Engineer: The binder covers a broad surface of the MetA-pathway of phenol degradation protein from Marinospirillum: a helix near the N-terminus, several largely hydrophobic strands and the loops between them.

The target sequence is: MKLKKALAPLALAAAVALPMQASAMTHSISTDLVRLVDNNMDGGMFNLYWQGSLSRTTAIRAGYSTGDDLSILDVTFKGYVDRYHQGAFYEAGLTWWDGANDDDIGFMAALGYERTLAKHIVAGGSVQMVAGVDEQVAGVAETPFFMPSLFVTFAF

The starting design, an 84-residue minibinder, is: QNFLFSEGGFRFFFYLFFGYDYDYDYPYADLDNPEDFQAAYNVLKSMIDILKAMLAEGDFSDKEAFYIEAFIEFLEGILELMAQ

Here is the predicted structure of the unmutated complex.
């Protein structure tokens, strides 16, 4: 990873941290069960996603995944069709893939559905599309490529 | 036989996502409230400013810069919609 390029994820995290003092922001933490257990995803990847609300229907989402030879940083805008943590949603943003020998930045988009199942528990799934990440870095035959997601979320 | 792929498992998950009705309204920003609006605006503006600084200081390929610029334009569009 290039030195200046490697500092960008930290700078973006800091830019989100300043506004996080907003009293109305709902926070949630998620893990993607497909990335955790799929051997084709670098033998399974530990991952955590944060989501912070901007409005009744919009949020910023950021997540980090790491496996044996691959790390992924995702930063997206997330919009709901109906309301927060309830129903259909979309995501659009940047995805940063750091492989064994090289790294790359591309675009990530998703369409999905989630439901609030209990006061603090949300579950859902999506289909994610990744474009612009070099095939060798991502370990795929071609781009754009699609990944399923199935996630569990704790909202507080 | 795995519960997740059994008939009982399928019916349980189908109900959970399409039939189960739990109504909970999370605290969220009210964009008619000036403080909430400003906070949401500041989040998006901070992200945009950092992305622009990354482009100015970073050593990105033309392709990488294209995607970063596209996301900046997308976020700027969101700010415009918020402002009416």
């Amino acid at each position: 990873m290039k030195l200046k390029k490697a500092l960008a994820p930290l700078a973006l995290a800091a830019a989100v941290a300043l506004p996080m003092q907003a009293s109305a922001m709902t926070h949630s933490i998620s893990t993607d069960l497909v990335r955790l257990v799929d051997n084709n995803m670098d033998g399974g990847m530990f991952n955590l996603y944060w989501q912070g609300s901007l409005s009744r229907t919009t949020a910023i989402r950021a997540g980090y995944s790491t496996g044996d030879d691959l790390s992924i940083l995702d930063v997206t805008f997330k919009g709901y069709v109906d309301r927060y943590h309830q129903g259909a949603f979309y995501e659009a943003g940047l995805t940063w893939w750091d492989g064994a020998n090289d790294d790359d930045i591309g675009f990530m988009a998703a369409l999905g559905y989630e439901r609030t199942l209990a006061k603090h528990i949300v579950a859902g799934g999506s289909v994610q599309m990744v474009a612009g990440v070099d095939e060798q870095v991502a370990g795929v035959a071609e781009t754009p490529f699609f990944m399923p997601s199935l996630f569990v979320t704790f909202a507080f | 036989q795995n519960f997740l792929f059994s008939e009982g498992g399928f019916r349980f998950f189908f109900y959970l996502f399409f039939g189960y009705d739990y109504d909970y309204d999370y605290p969220y920003a009210d964009l008619d409230n000036p403080e909430d609006f400003q906070a949401a605006y500041n989040v998006l503006k901070s992200m945009i400013d950092i992305l622009k600084a990354m482009l100015a200081e970073g050593d990105f390929s033309d392709k990488e810069a294209f995607y970063i610029e596209a996301f900046i334009e997308f976020l700027e569009g969101i700010l415009e919609l918020m402002a009416q």

Analyst: It meets that surface with three helices and a long, tyrosine-rich loop after the first. All structures and outcomes here are computed predictions, not measurements.

Engineer: The first step is A40G, I50L and F74Y. Binder Ala40 rests on target Leu54, Ile50 on target Ala11, Leu12 and Ala15, and Phe74 on target Phe77 and Ala92. Is the binder predicted to become less sticky?

Analyst: Yes, less sticky in the prediction. No reliable pose emerges, so contacts cannot tell us which swap is responsible.

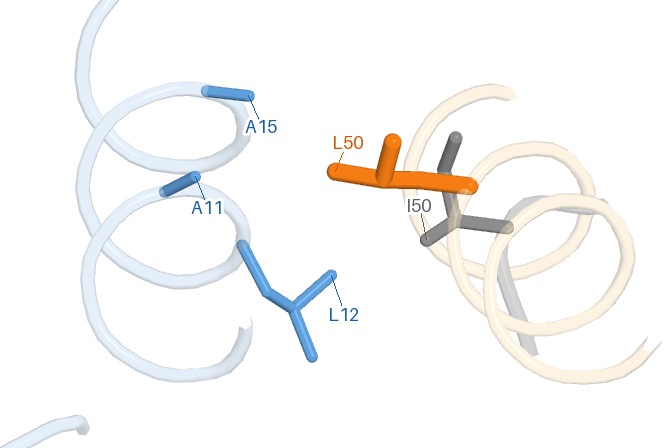
I50L beside target Ala11, Leu12 and Ala15, with the old side chain gray, the new one orange and target residues blue. In every panel, a dashed line is a polar contact in that particular model; only those that persist from model to model count as bonds in the text.

Engineer: Next come Y22F, V43Y and L75F. Binder Tyr22 lies along target Thr116 to Lys119, Val43 meets target Pro19 and Leu54, and Leu75 meets target Phe77. Does this sacrifice predicted strength?

Analyst: Yes, a great deal of modelled strength is sacrificed. The binder's placement is uncertain, so a missing hydroxyl or crowding by the added rings are only possibilities.

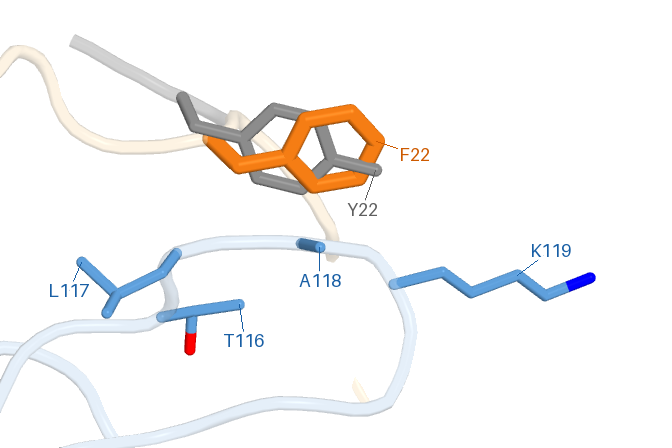
Y22F beside target Thr116, Leu117, Ala118 and Lys119.

Engineer: In the binder's second helix, Leu44 touches target Leu54, and the Glu57 backbone hydrogen-bonds to target Lys4. Would L44F with E57Q be expected to raise or lower binding?

Analyst: Lower it, most likely, with no dependable structure to explain why. The starting design remains the current lead.

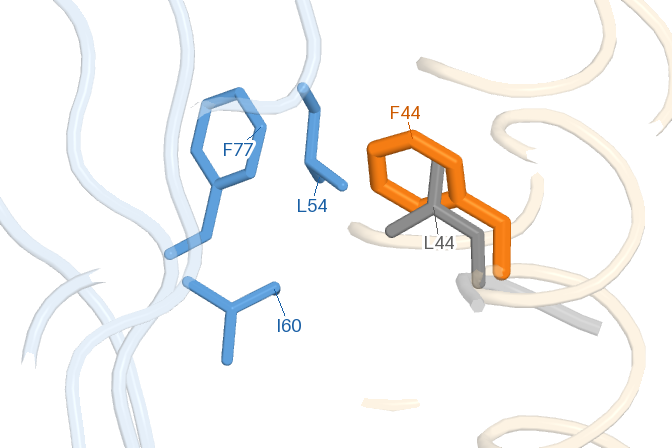
L44F beside target Leu54, Ile60 and Phe77.

Engineer: In the binder's long loop, Asp23 forms a salt bridge with target Arg83, while Ala29 only grazes target Ala24 and Leu54 to Arg56. Do D23E and A29P enhance predicted binding?

Analyst: Yes, they enhance it in the model, and both carry forward. Glu23 keeps the bridge, and Pro29 settles against target Ala24, Met25 and Ser53 to Ser55. Proline may fill space while stiffening the loop, though this step cannot separate the swaps.

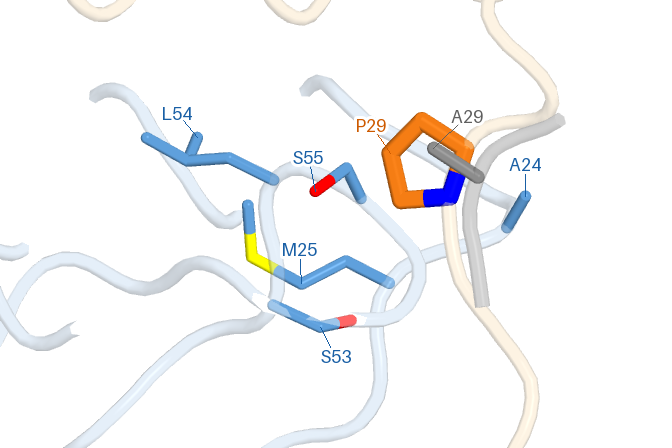
A29P beside target Ala24, Met25, Ser53, Leu54 and Ser55.

Engineer: Binder Phe60, between the second and third helices, leans on target Ile105. Would F60Y be predicted to mature affinity?

Analyst: Yes, computed affinity matures, and the swap joins the current lead. Tyr60 still leans on Ile105, so the contacts don't explain the gain.

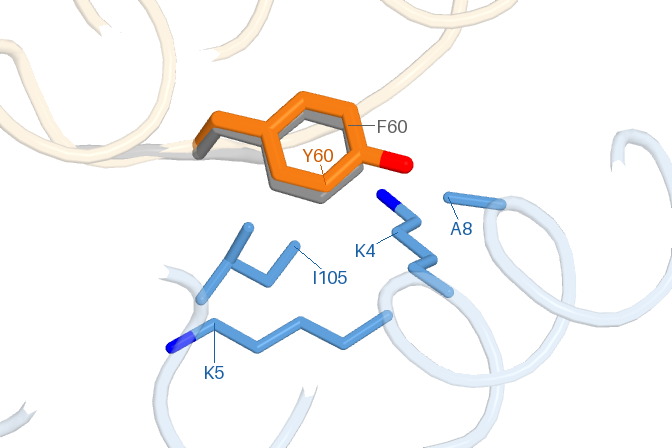
F60Y beside target Lys4, Lys5, Ala8 and Ile105.

Engineer: Now F17L, A40V and E64K. Binder Phe17, in the first helix, covers target Tyr113, Arg115, Ala123 and Gly124. Ala40 touches target Leu54, and Glu64 pairs with target Lys5 near the like-charged Asp104. Keep or drop?

Analyst: Drop it; predicted binding suffers badly. Leu17 retains only a backbone hydrogen bond to target Arg115, Val40 stays on Leu54, and Lys64 pairs with Asp104 instead. The new lysine may be repelled by target Lys5, but no swap is isolated.

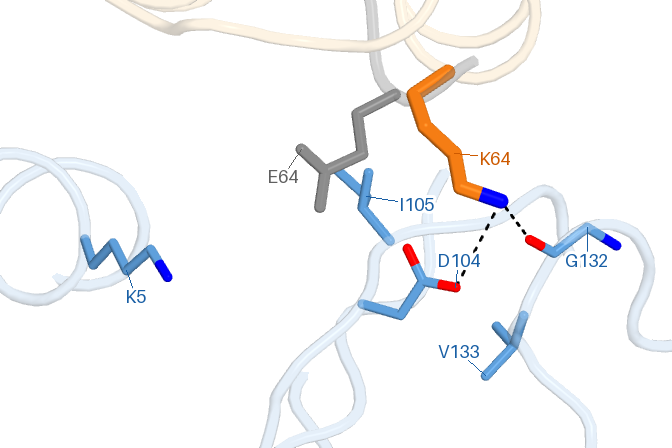
E64K beside target Lys5, Asp104, Ile105 and Gly132.

Engineer: Binder Asp25 forms a salt bridge with target Arg83, and Ala39 touches target Ser23. With D25E and A39Q, is the modelled binder less sticky?

Analyst: No, it is predicted to be about equally sticky, and neither swap is kept. Glu25 loses the bridge and Gln39 touches target Ala22, suggesting that neither old contact is crucial.

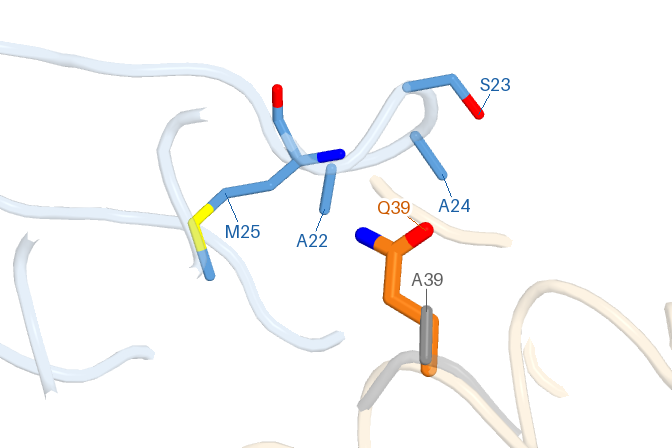
A39Q beside target Ala22, Ser23, Ala24 and Met25.

Engineer: Consider F17L, G19E and F74H. Binder Phe17 covers the patch around target Tyr113, Gly19 has no stable partner, and Phe74, in the third helix, meets target Phe77 and Ala92. Is predicted strength sacrificed?

Analyst: No, computed strength improves, and all three enter the current lead. Leu17 again loses the ring's packing, and Glu19 finds no lasting partner. His74 stays on target Phe77 and adds packing and a hydrogen bond with target Tyr90. A polar ring plausibly suits that spot, though the gain belongs to the set.

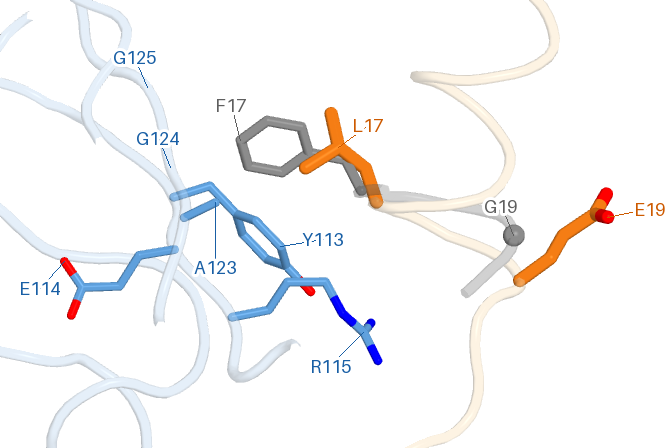
F17L and G19E with target Tyr113, Arg115, Ala123 and Gly124.

Engineer: In the binder's loop, Tyr22 lies along target Thr116 to Lys119, Tyr28 touches target Ser55, Arg56 and Tyr84, and Leu31 also meets Ser55. Would Y22S, Y28L and L31A be expected to raise or lower binding?

Analyst: Lower it, most likely. Ser22 keeps only Thr116, Leu28 loses Ser55, and Ala31 has no consistent contact. The smaller side chains probably cover too little surface.

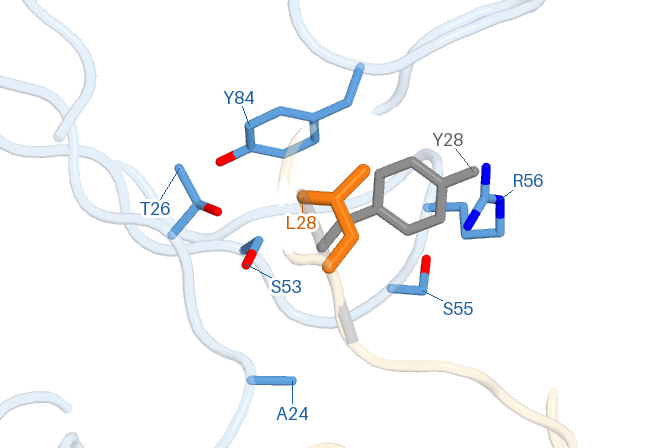
Y28L beside target Ser55, Arg56 and Tyr84.

Engineer: In the binder's second helix, Ala40 and Val43 share target Leu54, Val43 also meets target Pro19, and Leu51 brushes target Leu12 and Leu94. Do A40G, V43G and L51V enhance modelled binding?

Analyst: No, predicted binding falls steeply, leaving no trustworthy pose. Two glycines could both strip away hydrophobic contact and loosen the helix.

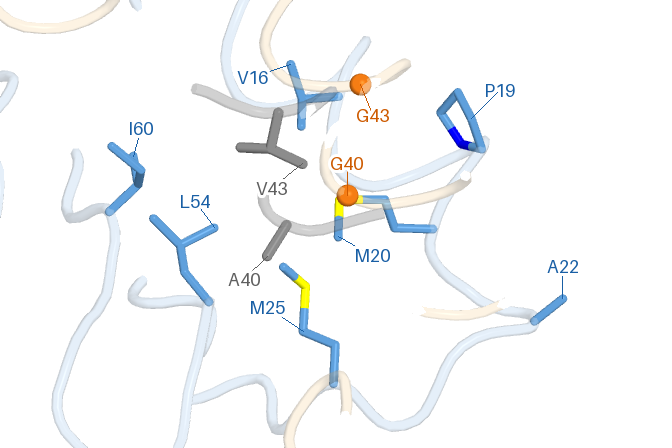
V43G and A40G beside target Val16, Pro19, Leu54 and Ile60.

Engineer: Binder Asp25 now only skims target Arg83, while Tyr28 rests on target Ser55, Arg56 and Tyr84. Would D25E with Y28M mature predicted affinity?

Analyst: No, computed affinity erodes. Glu25 has no regular partner, and Met28 trades Ser55 for target Thr26. Since D25E appears in an earlier neutral pair, losing the ring is the likelier cause.

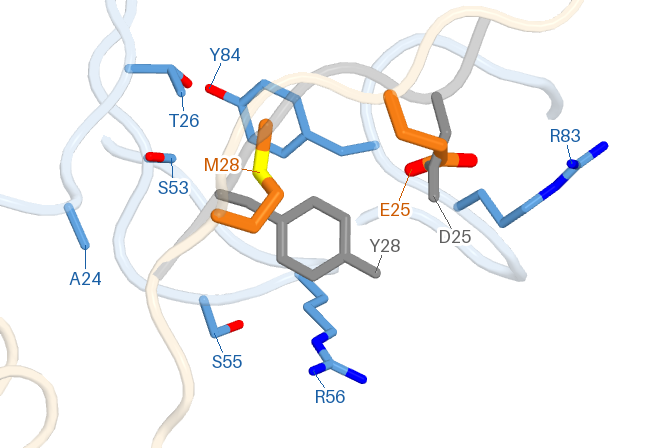
Y28M and D25E with target Thr26, Ser55, Arg56, Arg83 and Tyr84.

Engineer: Take Y26M, A40V and L75A. Binder Tyr26 nestles among target His85, Thr116, Val122 and Ala155, hydrogen-bonding to the target backbone at Ala118, Lys119 and Ile121. Binder Ala40 and Leu75 touch target Leu54 and Phe77, respectively. Keep or drop?

Analyst: Drop it; modelled binding suffers. Val40 and Ala75 keep those partners, but Met26 makes none of the hydrogen bonds, which may account for part of the decline.

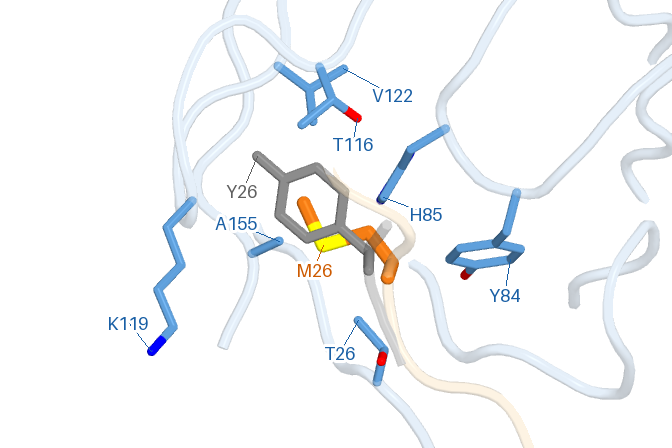
Y26M beside target Tyr84, His85, Thr116, Lys119 and Ala155.

Engineer: Binder Tyr20 lies against target Leu117 and hydrogen-bonds to its backbone, Tyr22 follows target Thr116 to Lys119, and Ala40 meets target Leu54. With Y20W, Y22L and A40Y, is the binder predicted to be less sticky?

Analyst: Yes, far less sticky in the model, and the pose moves. Trp20 loses Leu117, Leu22 touches only target Ala118, and Tyr40 adds target Ser55 and Thr58. Extra bulk in the helix or a poorer loop fit could drive the movement.

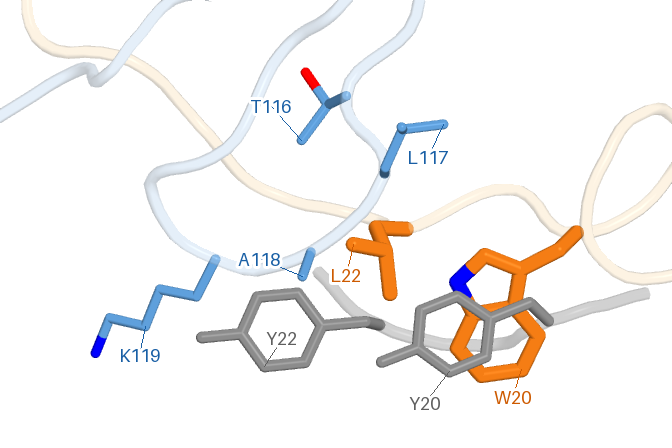
Y22L and Y20W near target Thr116 to Lys119, with the old binder laid onto the new pose.

Engineer: What about Y20P, A40Q and A70M? Binder Tyr20 holds target Leu117 and bonds through its backbone to target Arg115, Ala40 touches target Leu54, and Ala70 scarcely reaches target Phe107. Is computed strength sacrificed?

Analyst: Yes, predicted strength drops sharply. Gln40 keeps Leu54 and Met70 gains packing against Phe107, but Pro20 merely grazes Arg115. Proline lacks both the aromatic ring and a backbone NH, so it probably suits this stretch poorly.

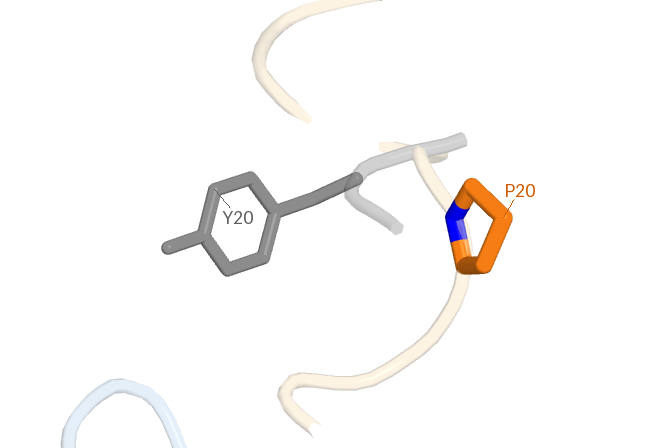
Y20P with the old binder laid onto the new pose and no target residue close enough to draw.

Engineer: Binder Asp25 skims target Arg83, Glu64 pairs with target Lys5, and Phe71 spans target Val75, Thr76 and Ala92 to Leu94. Would D25E, E64Y and F71Y be expected to raise or lower binding?

Analyst: Lower it, most likely, and by a lot, although Glu25 gains salt bridges to target Arg56 and Arg83. Tyr64 loses the Lys5 pairing, and Tyr71 keeps only Val75 and Leu94. The lost charge or a hydroxyl on a hydrophobic patch could be responsible.

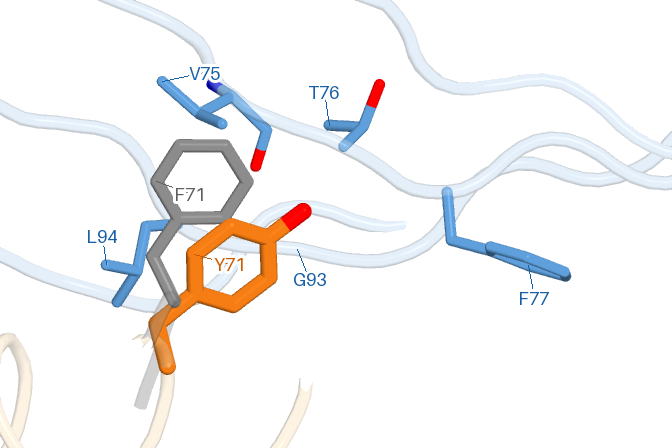
F71Y near target Val75, Thr76, Gly93 and Leu94, with the old binder laid onto the new pose.

Engineer: Binder Tyr20 holds target Leu117, Ile50 touches target Ala11 and Ala15, and Tyr67 covers target Gly106, Phe107, Ala131 and Gly132. Do Y20W, I50F and Y67E enhance predicted binding?

Analyst: No, they greatly reduce it in the model. Trp20 keeps its contacts this time, and Phe50 reaches target Ala11, Leu12 and Leu73, but Glu67 makes only glancing contact. A carboxylate is probably a poor substitute for a ring lying over glycines.

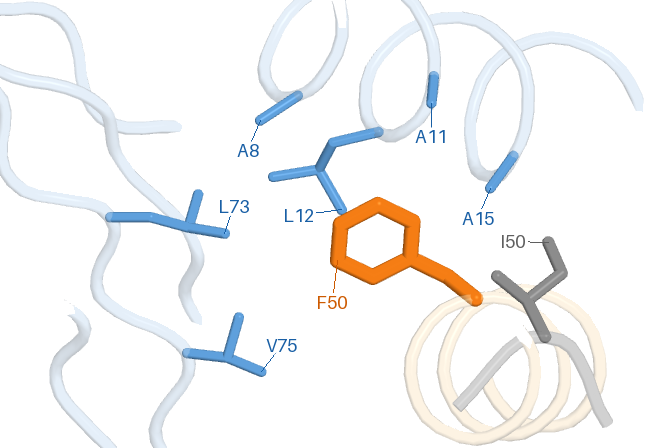
I50F near target Ala11, Leu12, Ala15 and Leu73, with the old binder laid onto the new pose.

Engineer: Binder Pro29 sits against target Ala24, Met25, Ser53 and Leu54. Would P29A mature predicted affinity?

Analyst: No, computed affinity erodes severely. Ala29 hardly reaches the surface, and binder Tyr24 and Tyr26 lose hydrogen bonds. This reversal isolates the proline's value and suggests that it organizes the neighboring loop.

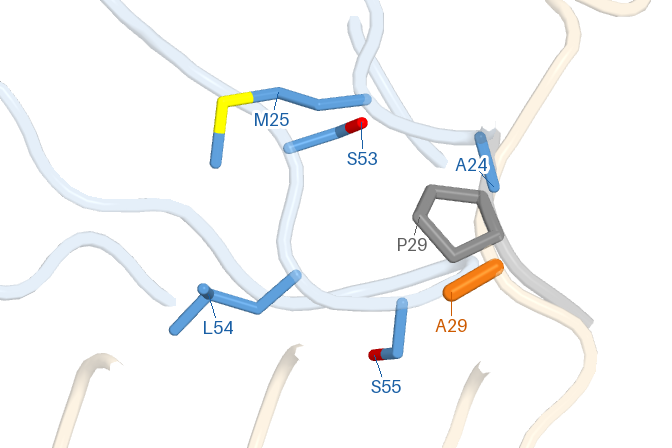
P29A beside target Ala24, Met25, Ser53, Leu54 and Ser55.

Engineer: Which design comes out best overall?

Analyst: The one carrying F17L, G19E, D23E, A29P, F60Y and F74H. It is predicted to bind far better than the start, with a confidently modelled interface.

Its sequence is: QNFLFSEGGFRFFFYLLFEYDYEYDYPYPDLDNPEDFQAAYNVLKSMIDILKAMLAEGDYSDKEAFYIEAFIEHLEGILELMAQ

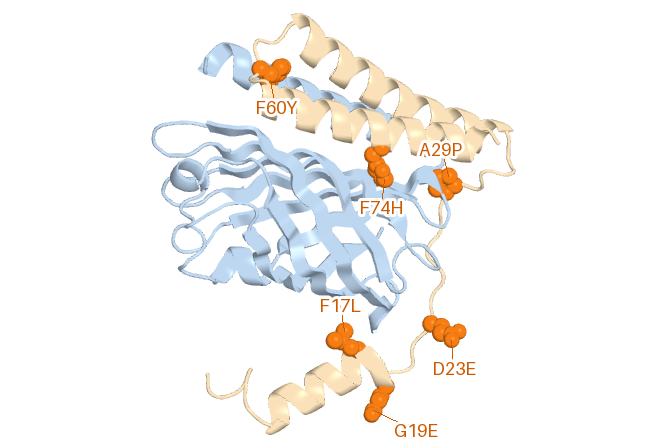
The whole final complex, with the target pale blue, the binder pale orange and side chains that differ from the start as orange spheres.

Engineer: What does this target want from a binder?

Analyst: The predictions favor a firm, aromatic loop, with binder Tyr20, Tyr22 and Tyr26 along target Arg115 to Val122, Tyr28 by target Arg56, and Pro29 against target Leu54. In the binder's second helix, they favor compact Ala40 and Val43 beside that same leucine. Farther along, they favor Tyr60 on target Ile105, acidic Glu64 by target Lys5, the rings of Tyr67 and Phe71 across the target's strands, and polar His74 near target Tyr90.

Only Pro29 and Tyr60 are backed by single swaps; the rest is inferred from contacts and combined changes. On that evidence, the predictions argue against shrinking the loop's tyrosines, replacing Pro29, putting proline at binder position 20, or placing glycine or larger side chains at position 40. Added salt bridges do not rescue the variants that lose aromatic packing, so the predictions favor preserving that close fit first.